Mutations in a minibinder against a FadR/GntR family regulator

The target was a FadR/GntR family transcriptional regulator from Bacillaceae.

Target sequence: MNEALYNDIVKTIENSILNGELKVGSKLMSERELATYYQVSRNVVREAIKILKEKGYVQVHVGKGAYVKKPETSVVADTLSRFVDKSLSGIRHILEVREVLEISIIQRASIYATQENIDRLKSVYEEMEQNRFFVDQYVQLDAKFHMELAKSVPNELFYILTKSFSDLSDQVVYLTKINPASIELAQKQHLEMIEAIQTRDEKRAVIVMKQHLNTVKEDIHLLENAGKQVNSTLE

Starting binder sequence: MTFIEEIKELLKEIPKKPAKELLKEFAEIINKYYGGSDDANVIFIKKFIEEVSKKDYEDEKLKQALKDRILGAAIWVNQ

Folding the sequences together gives this model.
Amino acid sequence: MNEALYNDIVKTIENSILNGELKVGSKLMSERELATYYQVSRNVVREAIKILKEKGYVQVHVGKGAYVKKPETSVVADTLSRFVDKSLSGIRHILEVREVLEISIIQRASIYATQENIDRLKSVYEEMEQNRFFVDQYVQLDAKFHMELAKSVPNELFYILTKSFSDLSDQVVYLTKINPASIELAQKQHLEMIEAIQTRDEKRAVIVMKQHLNTVKEDIHLLENAGKQVNSTLE
Amino acid sequence: MTFIEEIKELLKEIPKKPAKELLKEFAEIINKYYGGSDDANVIFIKKFIEEVSKKDYEDEKLKQALKDRILGAAIWVNQ
């Protein structure tokens, strides 16, 4: 397959999506039509469509064609995962960046969150309370809480980055939530975050987020020390 | 037999028994080794057993929760 041929097609279609000529939800020309239009084989078009799908620009529906889609945060997380090893050291680096983001997010949310944003945070908090004994559901709701917090800030990049780093750290976060004391403390902190945002208390919001993130760091440290003993005990 | 040995054996029983029976066995093990303990993790595990016993949860959901609590006991409750 000539790599230069399908790369040119990929770039052309990418540019058409980015400049608005091909709108989200619109259908691309068929493989046959694209092959005719670009004067290439259908195999070259097929490779171009595959690359556009991998990059998150199109979604292929078998028997119906390829459609322009909205970018997904999973592409960002997948790309970043190549730079981060899955060791606890790599997870600490992820959490360090998350800390910078989360503190900035809650500070801005205390200023900009609408009542609708606050009501959504309360709703997620209540779901977390109902699921505090079910670690898998709790961890999913914890991620949702932090994503709703990011959505309370009028800059979509905070949400995109928060989602991506959450996806990268979810296994380690799961392990920290097997610690029952961690869930009890986290719920108190989540409620205090909501209260600080509702009262527009910027300093209180930042303090409780810092405490929350420090708890996560402490749990990671304890997991590292316990890791070898758990393997020998439970194997 | 130690606490760790008993919960390890309980883990092996998870696919073989209903979750409600396994919860009773877990409660017995916790009481045997840590009855009267005021350790926060022990208190949480007792609360877990009490609260999940009050409702009809799907068996597989309850088994996953139980597995997580047994692992948590192994990691966070002193031997």

All structures and binding effects described here came from computation, not from experiment.

Given Gln64Trp/Leu71Gly/Ala74Leu, the model expected weaker binding than for the starting design, which remained the reference. All three sites lay in the binder's fourth helix, where Gln64 had hydrogen-bonded to target Tyr174, Leu71 had rested against target Ile178, and Ala74 had met target Leu234. The variant could not be placed reliably, so its contacts were unknown. Glycine removes a hydrophobic side chain and tends to loosen a helix, but the two bulkier replacements could also have contributed.

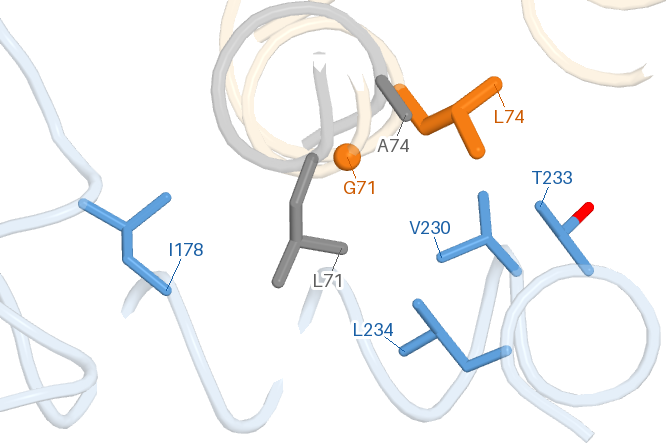
Leu71Gly and Ala74Leu near target Ile178, Val230, Thr233 and Leu234, with old side chains in gray, new ones in orange and target residues in blue. Here and below, any dashes link polar atoms that lie close in one sampled model; the discussion ignores those that don't recur across predictions.

Looked at Glu51Arg/Arg69Lys/Leu71Asn next, and the predicted call was reduced binding. In the reference, Glu51 in the third helix lay against target Phe133, while Arg69 in the fourth only grazed the target. No dependable binding mode emerged for the variant. Asparagine is a poor substitute for leucine beside target Ile178, and Glu51Arg reversed a charge in the neighborhood of target Arg132, so either might have hurt. The mutations were dropped.

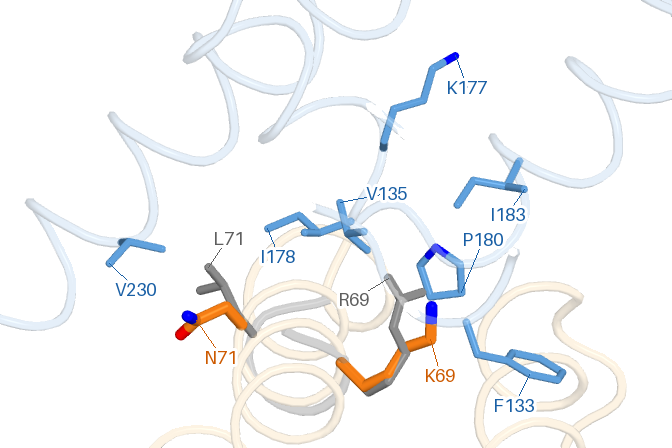
Arg69Lys and Leu71Asn, with target residues including Phe133, Val135, Lys177 and Ile178.

The Lys8Ile/Trp76Phe variant's affinity was estimated to be higher than that of the reference. In the first helix, Ile8 touched target Leu234 as lysine had, now with a wholly nonpolar side chain. In the fourth, Phe76 kept tryptophan's contacts with target Ile178, Asn179 and Leu223 and added Pro180 and Leu222. Elsewhere, binder Ile45 reached target Pro180, and binder Arg69 hydrogen-bonded to the backbone of target Lys177. The smaller ring may have seated better, though the two effects could not be separated. This became the reference.

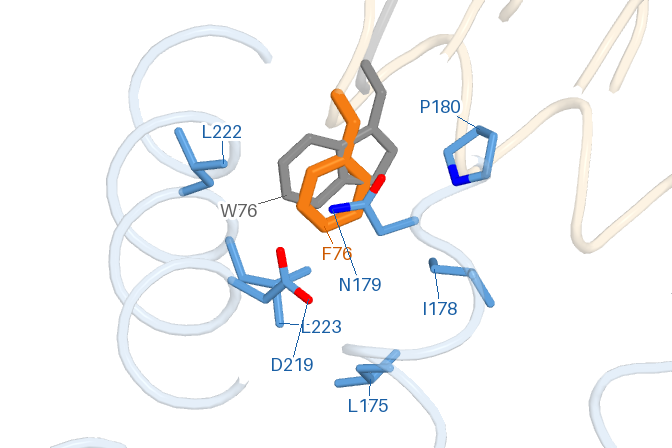
Trp76Phe among target residues including Ile178, Asn179, Pro180, Leu222 and Leu223.

With Asn41Trp, in the third helix, the model expected improved binding. Asparagine had touched target Pro180 and hydrogen-bonded to the backbone of target Ala181, whereas tryptophan lay against both residues. Binder Phe44 gained contact with target Ile183, and binder Arg69 bonded to the backbone of target Arg132. Binder Gln64 lost its bond to target Tyr174, and binder Phe76 left target Pro180. Covering proline and alanine with a broad ring apparently outweighed the lost interactions, and Trp41 was carried forward.

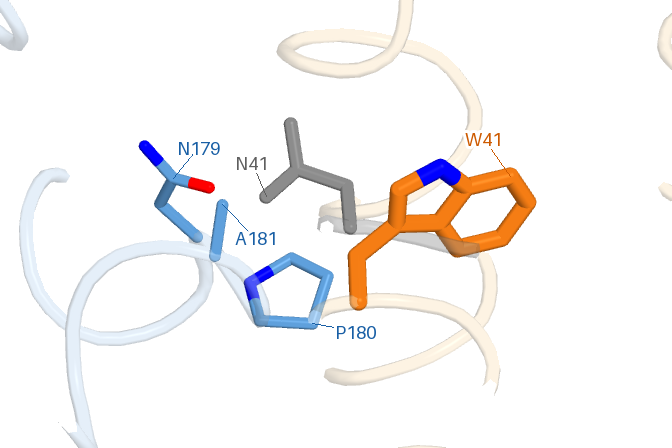
Asn41Trp beside target Asn179, Pro180 and Ala181.

Looked at Glu58Pro/Ala65Ser/Arg69Phe, for which the prediction was enhanced binding. In the fourth helix, Phe69 gave up arginine's bond to the backbone of target Arg132 and settled against target Phe133 and Val135, natural partners for a nonpolar ring. Ser65 exchanged alanine's contact with target Phe134 for a hydrogen bond to the backbone of target Phe133, a residue that binder Val52 now also touched. Loop position 58 had no lasting target contact before or after, so any effect of proline was probably indirect. No single mutation could be credited, and all three entered the reference.

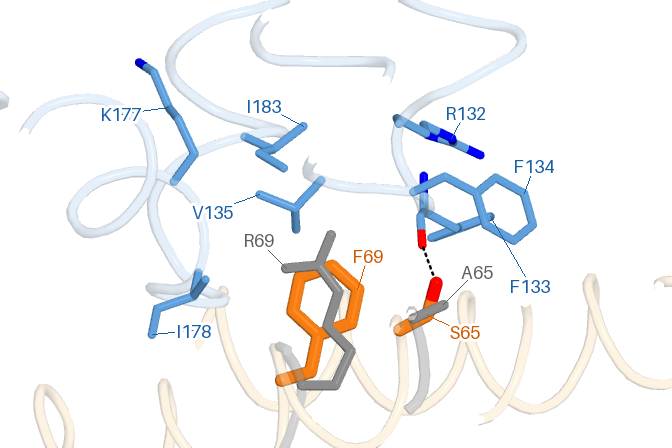
Arg69Phe and Ala65Ser, with target residues including Arg132, Phe133, Phe134 and Val135.

The Ile45Tyr variant's affinity was estimated to be far lower than that of the reference. Isoleucine had reached target Pro180 from the third helix, but tyrosine found no stable partner. Binder Trp41 lost target Ala181, and binder Phe44 and Val52 lost target Phe133. New contacts, including binder Phe44 with target Ala181, did not compensate. The longer, rigid side chain probably did not fit here and disturbed its neighbors. Ile45 stayed.

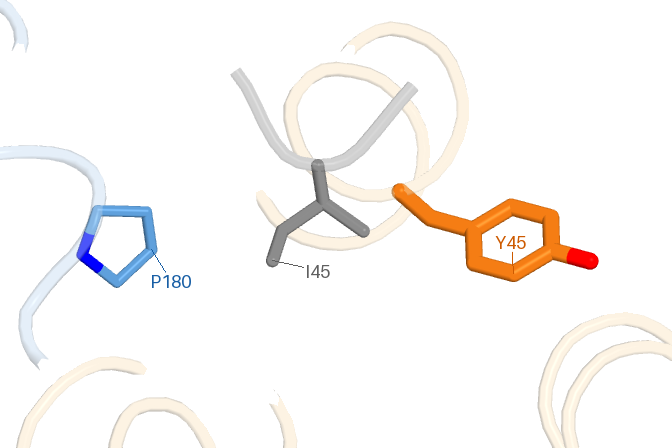
Ile45Tyr and target Pro180.

Given Trp41Tyr/Glu51Asp/Phe76Tyr, the model expected greatly diminished binding. Tyr41 kept target Pro180 but no longer covered Ala181. Asp51, one carbon shorter than glutamate, still touched target Phe133 but lost the reference's salt bridge to target Arg132. Tyr76 preserved the ring's contacts and added a hydrogen bond to the backbone of target Leu175. Binder Gln79 also bonded to the backbone of target Leu222, while binder Ile45 and Val52 lost their contacts. The new bonds seemingly could not repay the losses along the third helix, and the variant was set aside.

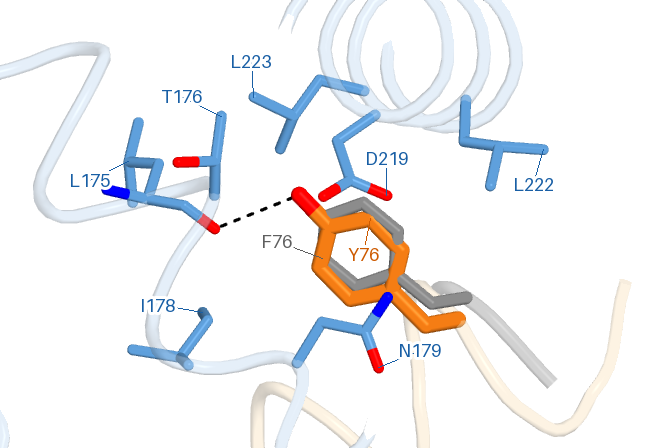
Phe76Tyr, with target residues including Leu175, Asn179, Asp219, Leu222 and Leu223.

Turned to Leu71Tyr/Gly72Val, and the predicted call was sharply reduced binding. In the reference's fourth helix, Leu71 now lay against target Thr233, and Gly72 skimmed target Ile178, Asn179 and Pro180. The variant gave no trustworthy complex. Glycine may have allowed a close approach that branched valine blocked, although the larger residue at position 71 could equally have interfered. Neither mutation was kept.

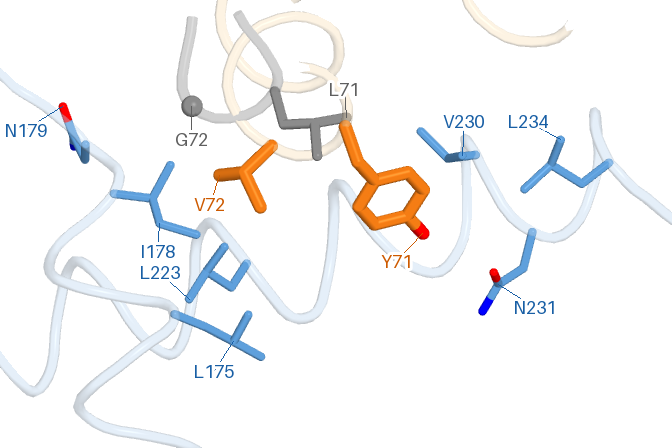
Leu71Tyr and Gly72Val, with target residues including Ile178, Asn179, Val230 and Leu234.

The Phe69Arg/Phe76Trp variant, which restored two starting residues, had an estimated affinity far below that of the reference. Arg69 hydrogen-bonded to the backbone of target Ile178 in place of phenylalanine's packing against target Phe133 and Val135. Trp76 had the same partners as Phe76: target Asn179, Asp219, Leu222 and Leu223. Binder Trp41 also lost target Ala181, and binder Val52 lost target Phe133. The contacts pointed toward lost nonpolar packing at position 69 without excluding a cost from tryptophan's bulk. Both phenylalanines stayed.

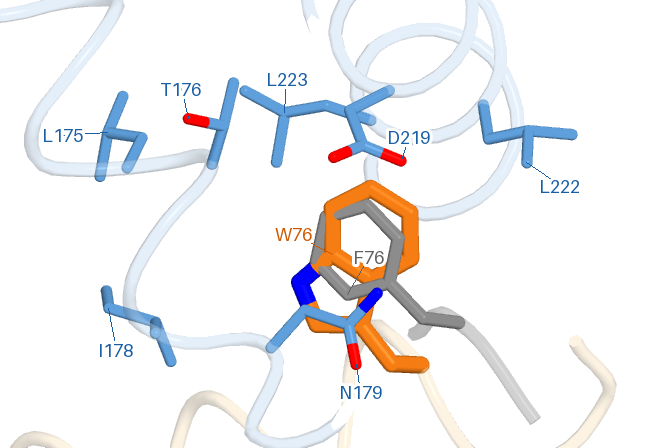
Phe76Trp among target residues including Asn179, Asp219, Leu222 and Leu223.

For Phe76Gln alone, the model expected much weaker binding. Glutamine hydrogen-bonded to target Asn179, but the ring's packing against that residue and target Asp219, Leu222 and Leu223 disappeared, and the binder shifted on the target. A flexible amide appeared to be a poor replacement for a flat hydrophobic face next to leucines. The reference was unchanged.

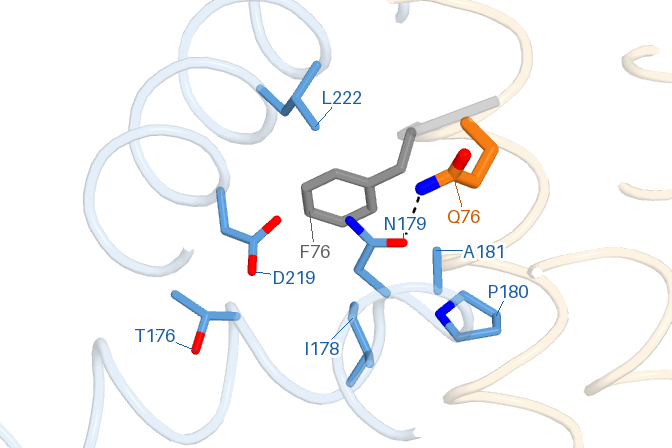
Phe76Gln, with target residues including Asn179, Pro180, Asp219 and Leu222.

Looked at Phe44Leu, in the third helix, and the prediction was a large drop in binding. Phenylalanine had lain against target Phe133, Pro180 and Glu184, which leucine only brushed. Binder Phe69 also lost target Val135. Hydrophobicity alone seemed insufficient here, probably because spanning two separate stretches of the target chain took the reach of a ring. Phe44 was retained.

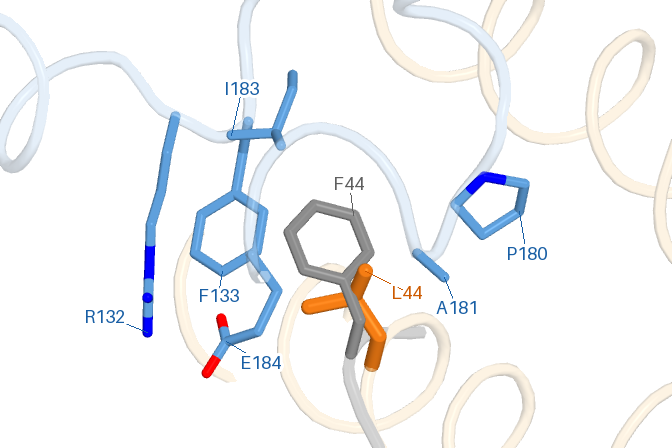
Phe44Leu, with target residues including Phe133, Pro180, Ala181 and Glu184.

The Phe44Tyr/Tyr57His variant's affinity was estimated to be much lower than that of the reference. Tyr44 kept phenylalanine's partners and added a hydrogen bond to the backbone of target Arg132. His57, in the loop, still touched target Phe134. Binder Val52 lost target Phe133, while binder Ser65 and Phe76 gained target Phe134 and Ile178, respectively. These contacts did not explain so large a decline, though burying more polar groups might have carried a cost. The variant was discarded.

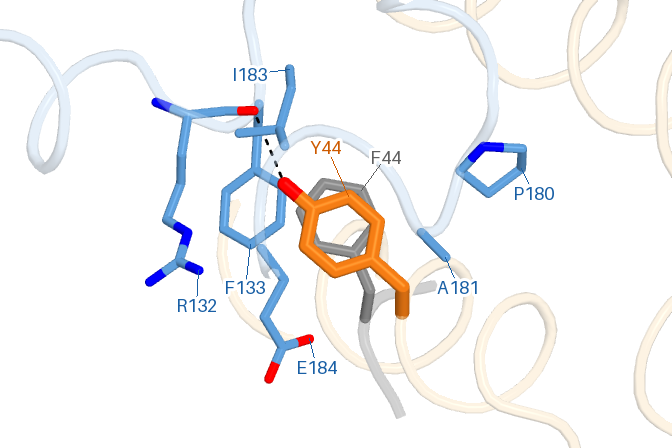
Phe44Tyr near target residues including Arg132, Phe133, Pro180 and Glu184.

Given Phe76Thr, the model expected diminished binding. The short side chain made only glancing contact with target Asn179 and Pro180 and no longer reached target Asp219, Leu222 or Leu223. Binder Trp41 lost target Ala181, and binder Ser65 gained target Phe134. As with glutamine, loss of the ring was the likely cause, although the penalty was smaller this time. Phe76 remained.

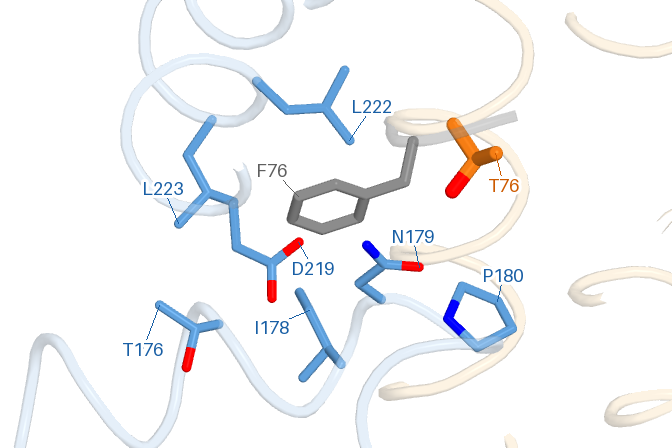
Phe76Thr, with target residues including Asn179, Pro180, Leu222 and Leu223.

Examined Lys47Thr/Asp68Pro/Ala73Leu, and the predicted call was severely reduced binding. In the third helix, Lys47 had formed a salt bridge with target Glu184, despite sitting near the like charge of target Arg132. In the fourth, Asp68 had touched target Val135, Tyr174 and Ile178 and hydrogen-bonded to that tyrosine, while Ala73 had just reached target Pro180. The variant's placement was too uncertain to read. Lost polar interactions, a proline within a helix and crowding by leucine were all plausible causes. None of the mutations was adopted.

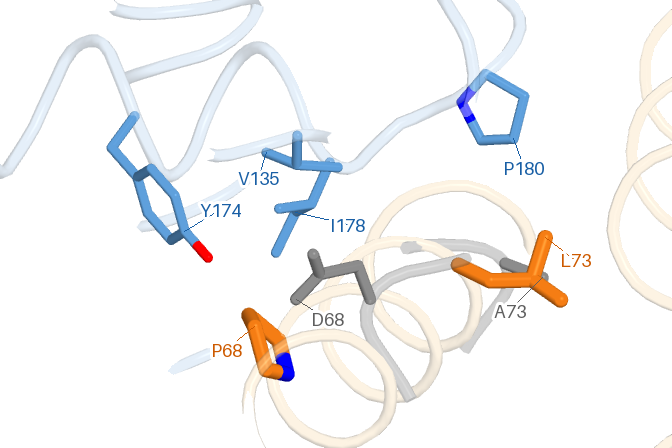
Asp68Pro and Ala73Leu beside target Val135, Tyr174, Ile178 and Pro180.

The Phe44Tyr/Leu62Glu/Leu71Met variant's affinity was estimated to fall far short of the reference's, and no reliable complex was obtained. The mutations again put a hydroxyl on the ring facing target Phe133, Pro180 and Glu184, and replaced the leucine against target Thr233. Leu62, in the fourth helix, had scarcely met target Phe134, so a charge there may instead have unsettled the binder's own fold. The causes could not be told apart, and the reference stood.

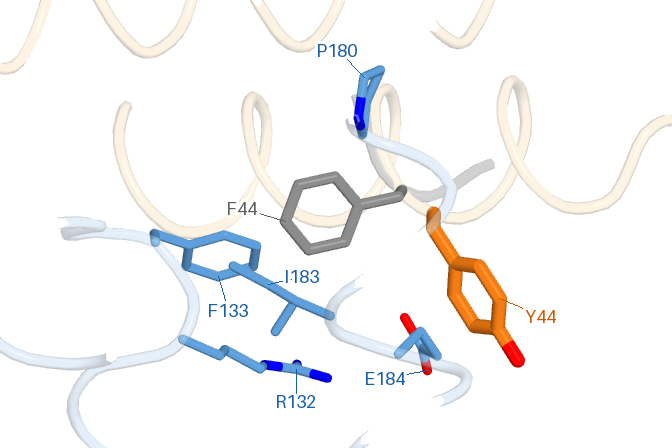
Phe44Tyr, with the variant superimposed on the reference's pose, near target Arg132, Phe133, Pro180, Ile183 and Glu184.

The best design overall carried Lys8Ile/Asn41Trp/Glu58Pro/Ala65Ser/Arg69Phe/Trp76Phe. It was predicted to bind far better than the starting design, and its interface was modelled with confidence.

Final binder sequence: MTFIEEIIELLKEIPKKPAKELLKEFAEIINKYYGGSDDAWVIFIKKFIEEVSKKDYPDEKLKQSLKDFILGAAIFVNQ

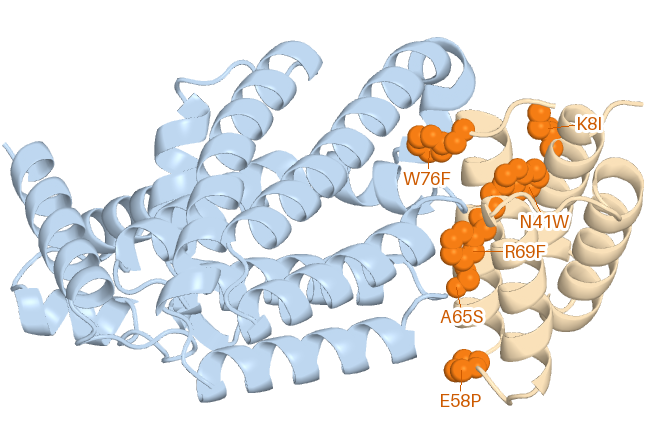
The whole final complex, with the target in pale blue, the binder in pale orange and side chains that differ from the start as orange spheres.

The predictions favored a binder whose third and fourth helices covered the target's nonpolar side chains with well-fitted rings. Single mutations gave the clearest support to Trp41 over target Pro180 and Ala181, Phe44 between target Phe133 and Pro180, the smaller Ile45 on target Pro180, and Phe76 against target Asn179, Asp219, Leu222 and Leu223. Phe69 on target Phe133 and Val135, and Ser65 bonded to the target backbone, were supported only in combination. Binder Phe48 and Val52 added to the packing around target Phe133, and binder Tyr57 and Lys61 covered target Phe134. The favored design also paired its Glu51, Lys47 and Asp68 with target Arg132, Glu184 and Tyr174, respectively, though none of these was tested alone.

The predictions disfavored replacing the ring at binder position 44 with leucine or the one at 76 with a smaller polar side chain, and enlarging Ile45 to tyrosine. Combined mutations suggested further caution about replacing Leu71, adding bulk at Gly72 or Ala73, and putting proline inside the fourth helix. Across the variants, a new hydrogen bond was generally not predicted to make up for lost hydrophobic packing.